Scientist: The surface our minibinder covers is a patch of helices and a connecting loop, rich in charged side chains, on the FXSXX-COOH protein from Pseudonocardiaceae.

The target sequence is MATTARQSDHHVDIVSGELVREFQDVLPISTVTDVVAIARHDLEGQIVPEALQEMLHRLAHHRLSALPGSHR

The starting binder is SEEEALEALRREFRFAVEEEARELRREGYRLSRDAEIQVIRLKSGGYLLRLPMRILNSPEPRYVVFYVEAKKLPDGSLEAAALFEGIVSKSADE

Folding the sequences together gives this model.
């Protein structure tokens, strides 16, 4: 009975992995994962499950792209 | 007023999307009719506007989804970032 069916964070894990791969040469990994987590919280309550991953990815990507890595 | 700022943001977003969609249609894309603009209040206090359009003549289900994020400034106005978009496939096969 006690399965790990509570993988509701799975979308966060997928999007974080994709964005870490894209941004790891420019930003610390913890910065990327924090931005994804914050974006996920921002979207809480707004989502059909099918749309969650795309919205999370695009919003987080947009926010990461606006960060200067070492540019203030 | 807040209502006026949000209404202006909706108009600007619609304009930007319509220009981009018109260009895509000229290139041969058959896009679905404009859906209603979704206004999402972010928990952090800003707004995200979202407008999905289905690409009807794609061999697989694909959408162009347009977004703008706006931040609420201390004076009560909204500051919009640049329009962004993505093409999304419904295929989850990677």
């Amino acid at each position: 009975m006690a399965t790990t069916a509570r993988q509701s964070d799975h979308h966060v894990d997928i999007v974080s992995g994709e964005l870490v791969r894209e941004f790891q040469d420019v930003l610390p990994i913890s910065t990327v994962t924090d931005v994804v987590a914050i974006a996920r919280h921002d979207l809480e309550g707004q989502i059909v499950p099918e749309a969650l991953q795309e919205m999370l990815h695009r919003l987080a990507h947009h926010r990461l792209s606006a960060l200067p890595g070492s540019h203030r | 007023s807040e209502e006026e700022a949000l209404e202006a943001l909706r108009r600007e977003f619609r304009f930007a999307v319509e220009e981009e969609a018109r260009e895509l249609r000229r290139e041969g894309y058959r896009l679905s009719r404009d859906a209603e603009i979704q206004v999402i209040r972010l928990k952090s206090g800003g707004y995200l506007l979202r407008l999905p359009m289905r690409i009807l003549n794609s061999p697989e289900p694909r959408y162009v989804v347009f977004y703008v994020e706006a931040k609420k400034l201390p004076d009560g106005s909204l500051e919009a970032a640049a329009l962004f978009e993505g093409i999304v496939s419904k295929s989850a096969d990677e």

Colleague: The structures and binding effects here are all computed, and would take experiments to confirm.

Scientist: The first candidate swaps binder R to D at position 41 and F to D at position 84. What happens?

Colleague: Predicted binding is reduced. Position 41 only grazes the target either way. F84, on strand 5, rests against target R58 and H62; aspartate keeps the H62 contact and forms a salt bridge with R58. That may not replace an aromatic face, but either swap could be responsible.

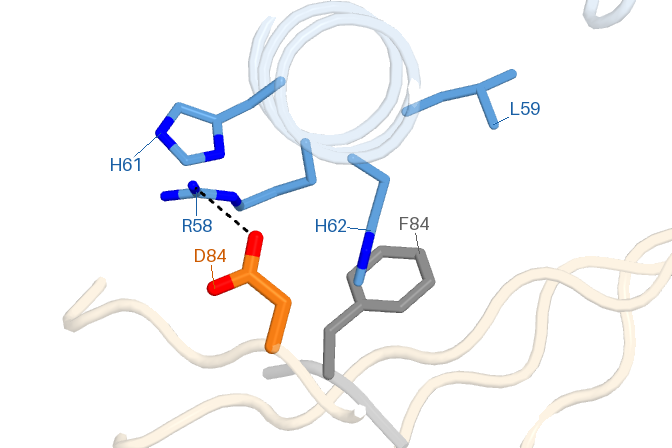
F to D at position 84 near target R58 and H62, with the old side chain gray, the new orange and target residues blue. The close-ups each come from a single predicted structure, whose polar contacts are dashed; a bond that most other predictions lack is treated as absent in the text.

Scientist: And R to L at position 41, with F to I at position 84?

Colleague: The pair is predicted to be very damaging. No reliable bound arrangement emerges. Isoleucine may fit target R58 and H62 less well than a flat ring, though its effect isn't isolated.

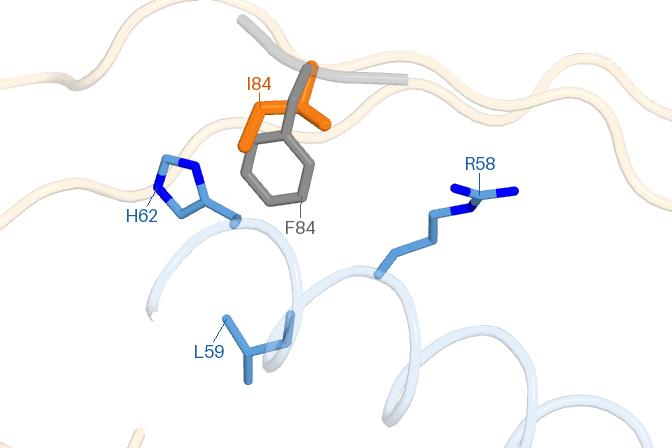
F to I at position 84, overlaid on the earlier pose beside target R58, L59 and H62.

Scientist: What about K to H at position 43 and S to H at position 44?

Colleague: The modelled interaction gets much weaker, and its geometry is uncertain. Both original loop residues hydrogen-bond to target D42, and K43 also touches target H41. Histidine rings may crowd that arrangement.

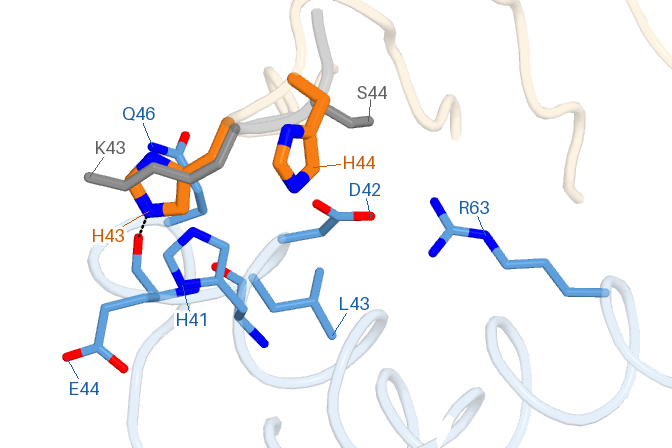
Histidine swaps at positions 43 and 44 near target H41, D42 and E44.

Scientist: I to Q at position 40?

Colleague: The predicted effect is strongly negative, with no dependable placement. I40, on strand 1, lies against target Q46 and M55. A polar amide probably suits the greasy methionine poorly.

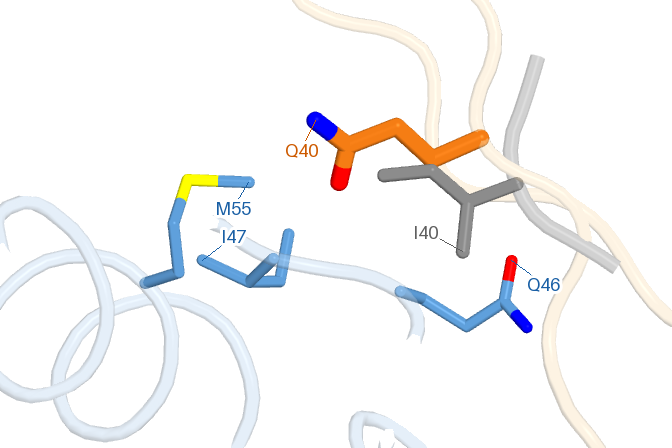
I to Q at position 40 near target Q46, I47 and M55.

Scientist: How does F to H at position 84 fare?

Colleague: Predicted binding is greatly reduced, leaving the binder's position unclear. Histidine is smaller and more polar, which suggests that target R58 and H62 favor phenylalanine's broad nonpolar face.

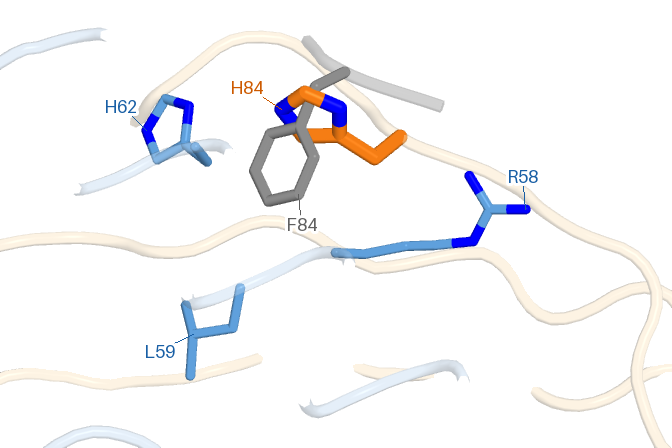
F to H at position 84 beside target R58, L59 and H62.

Scientist: L to F at position 42?

Colleague: The modelled interaction gets weaker. The ring keeps leucine's contact with target D42, and both it and binder F84 reach target L59. However, binder K43 loses target H41, and K43 and S44 lose some backbone hydrogen bonding to target D42. The bulk seems to displace the loop.

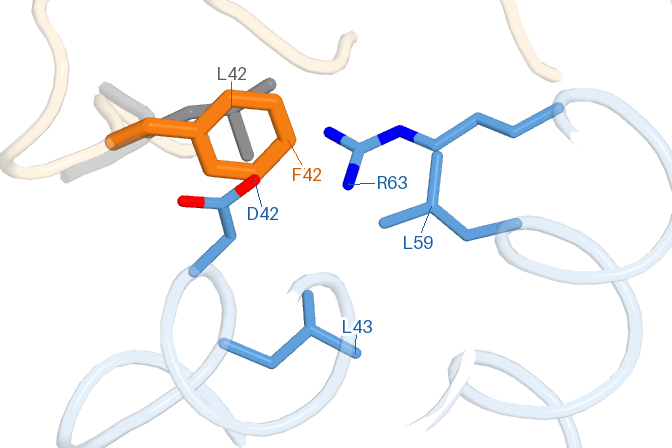
L to F at position 42 near target D42 and L59.

Scientist: What does Y to K at position 67 do?

Colleague: It is predicted to be severely damaging, with no trustworthy docking. Y67, on strand 3, covers target M55 and R58. Lysine lacks the ring and might repel that arginine.

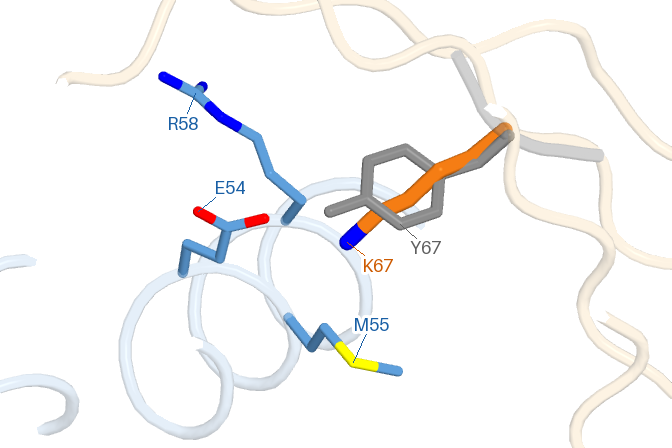
Y to K at position 67, overlaid on the earlier pose beside target E54, M55 and R58.

Scientist: E to Q at position 94?

Colleague: Predicted binding is improved, so this becomes the working design. The binder's last residue, previously without lasting contact, now brushes target E50, and binder F84 gains target L59. Removing a negative charge may ease repulsion from E50.

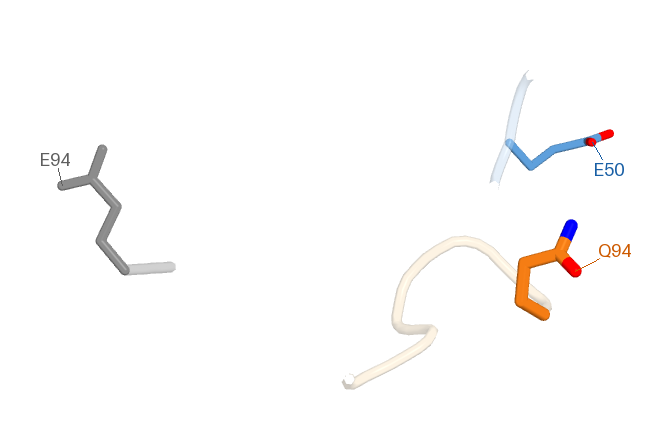
E to Q at position 94 near target E50, with the old binder overlaid on the new pose.

Scientist: From there, Y to E at position 67 and E to Y at position 69?

Colleague: The predicted effect is heavily negative, and the binder can't be placed reliably. In the working design, Y67 covers target M55 and R58 and hydrogen-bonds to target E54. Binder E69 pairs with target R63, despite sitting near the target's acidic D42. Exchanging them plausibly spoils both matches.

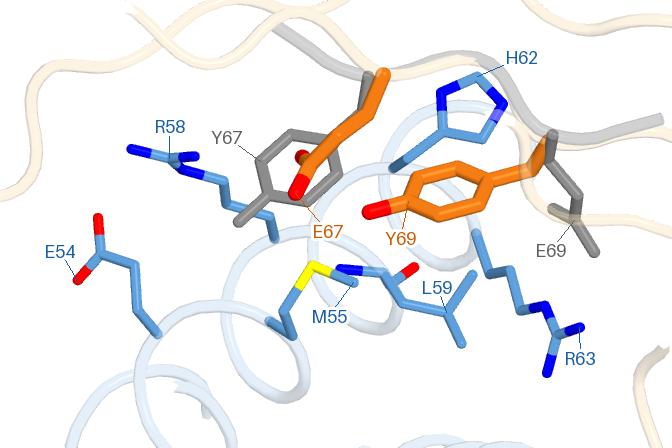
Y to E at position 67 and E to Y at position 69 near target E54, M55, R58 and R63.

Scientist: R to V at position 50?

Colleague: The modelled interaction gets far weaker, with no clear bound geometry. R50, on strand 2, forms a salt bridge with target E54 and leans on target M55. Valine lacks the charge and probably the reach.

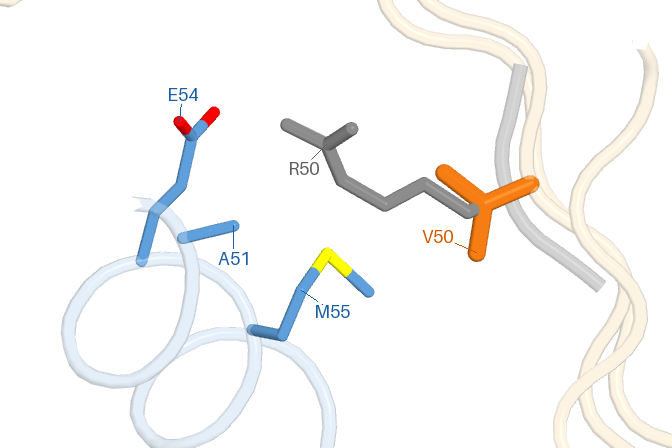
R to V at position 50 near target A51, E54 and M55.

Scientist: And L to K at position 42?

Colleague: Predicted binding is sharply reduced. Lysine touches target D42 as leucine does, but forms no salt bridge and brings its charge near target R63. Repulsion is a likely cause.

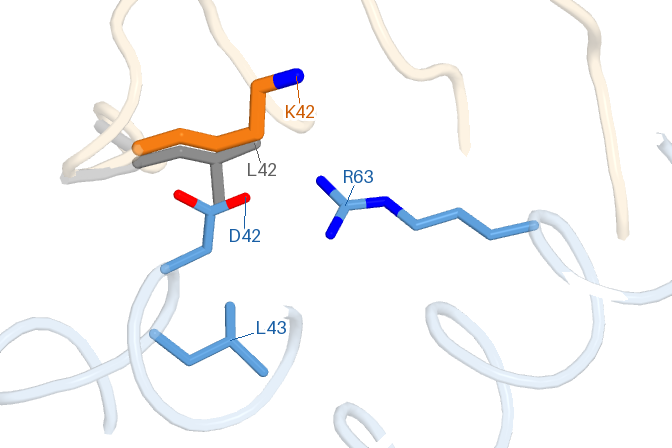
L to K at position 42 near target D42, L43 and R63.

Scientist: What about A to S at position 81?

Colleague: That is predicted to be advantageous, and joins the working design. Either loop residue only skims target H62. Binder E69 gains contact with H62 while F84 loses target L59, a trade that doesn't clearly explain the gain.

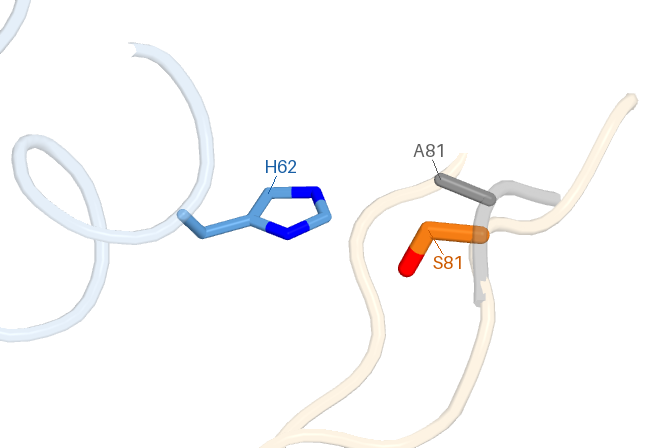
A to S at position 81 beside target H62.

Scientist: A to I at position 70?

Colleague: Predicted binding is essentially unchanged. Neither residue keeps contact with the target from this strand 3 position, and the working design retains alanine.

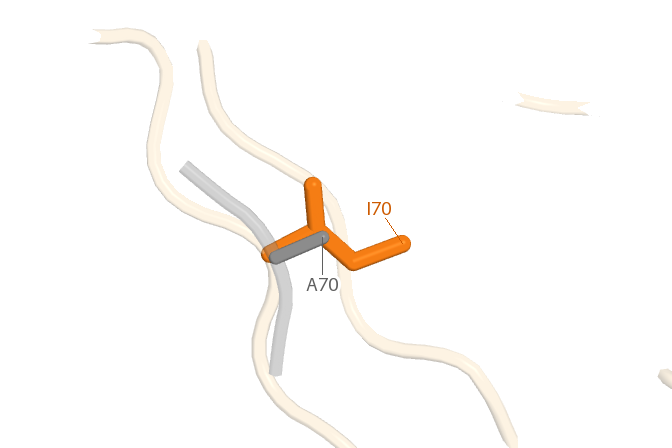
A to I at position 70, with no target residue close enough to draw.

Scientist: How about Y to I at position 67?

Colleague: It is predicted to be highly damaging. Isoleucine still meets target M55 and R58, but the hydrogen bond to target E54 disappears. Nonpolar contact alone seems insufficient without tyrosine's ring and hydroxyl.

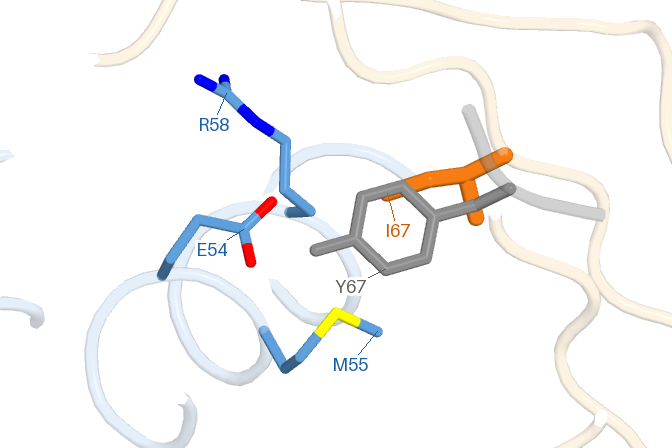
Y to I at position 67 beside target E54, M55 and R58.

Scientist: E to V at position 69?

Colleague: The predicted effect is negative. Valine preserves the contact with target H62 but gives up the salt bridge to target R63, which probably accounts for the decline.

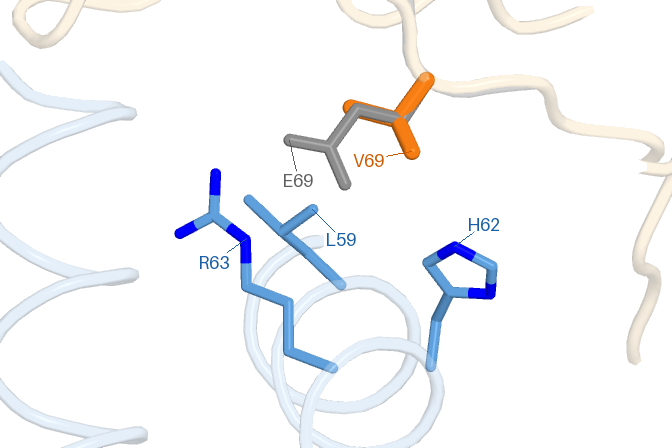
E to V at position 69 near target H62 and R63.

Scientist: A to I at position 70 together with D to A at position 93?

Colleague: The modelled interaction gets stronger, and both enter the working design. Neither position holds a target contact before or after, though binder I40 shifts from target Q46 to I47. Since isoleucine alone changes little, the gain may come from position 93 or the combination; the contacts leave the mechanism open.

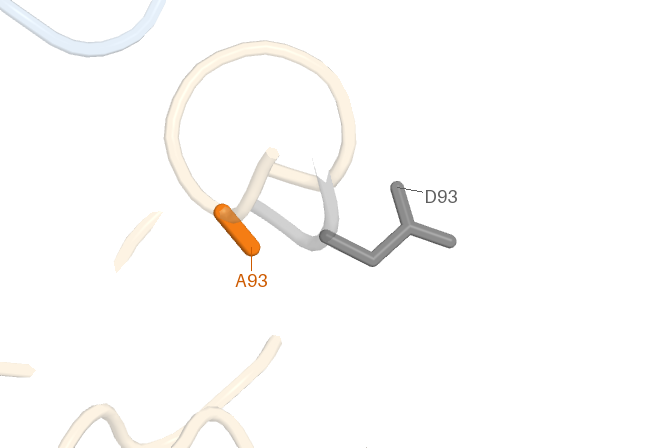
D to A at position 93, with the old binder overlaid on the new pose and no target residue near enough to draw.

Scientist: K to D at position 43 and S to V at position 44?

Colleague: Predicted binding is much reduced. Aspartate keeps the backbone-to-backbone bond with target D42, but loses lysine's packing against target H41 and E44 and puts a negative charge near that glutamate. Valine touches D42 without serine's hydrogen bonds. Binder I40 also loses target I47, and binder R41 its backbone hydrogen bond to target Q46, so the disturbance appears to spread along strand 1.

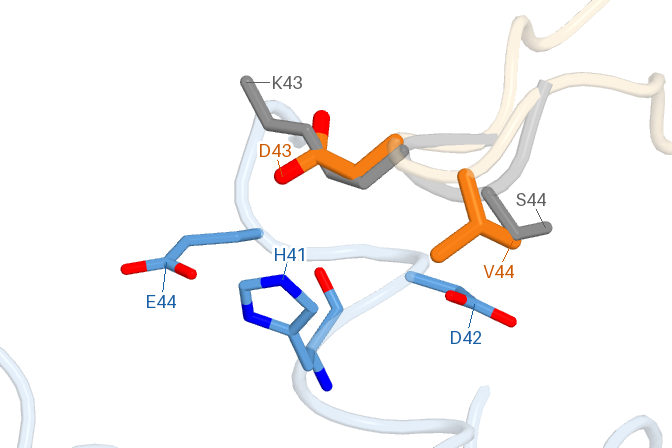
K to D at position 43 and S to V at position 44 near target H41, D42 and E44.

Scientist: Which candidate is best overall?

Colleague: The one carrying I70, S81, A93 and Q94. Its predicted binding is greatly improved over the start, and its interface is modelled with confidence.

Its sequence is SEEEALEALRREFRFAVEEEARELRREGYRLSRDAEIQVIRLKSGGYLLRLPMRILNSPEPRYVVFYVEIKKLPDGSLEASALFEGIVSKSAAQ

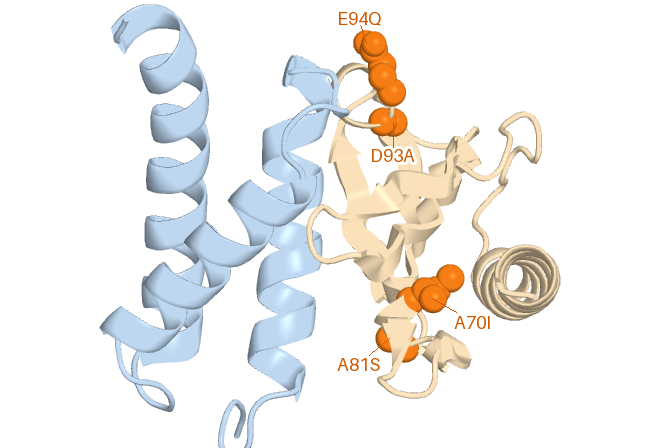
The final complex, with the target pale blue, the binder pale orange and side chains that differ from the start as orange spheres.

Scientist: So what does this target want from a binder?

Colleague: The predictions favor nonpolar I40 against target I47 and M55, a medium-sized, uncharged L42, and a K43 and S44 loop that hydrogen-bonds to target D42. They favor aromatic rings too: Y67 over target M55 and R58, bonding to E54, and F84 against target R58 and H62. Charges should be complementary, with binder R50 facing target E54 and binder E69 facing target R63.

They argue against polar swaps at binder positions 40 and 84, extra bulk or positive charge at 42, and losing the tyrosine, loop bonds or salt bridges. The predicted gains come from outside that core, including swaps that remove acidic side chains from the binder's tail.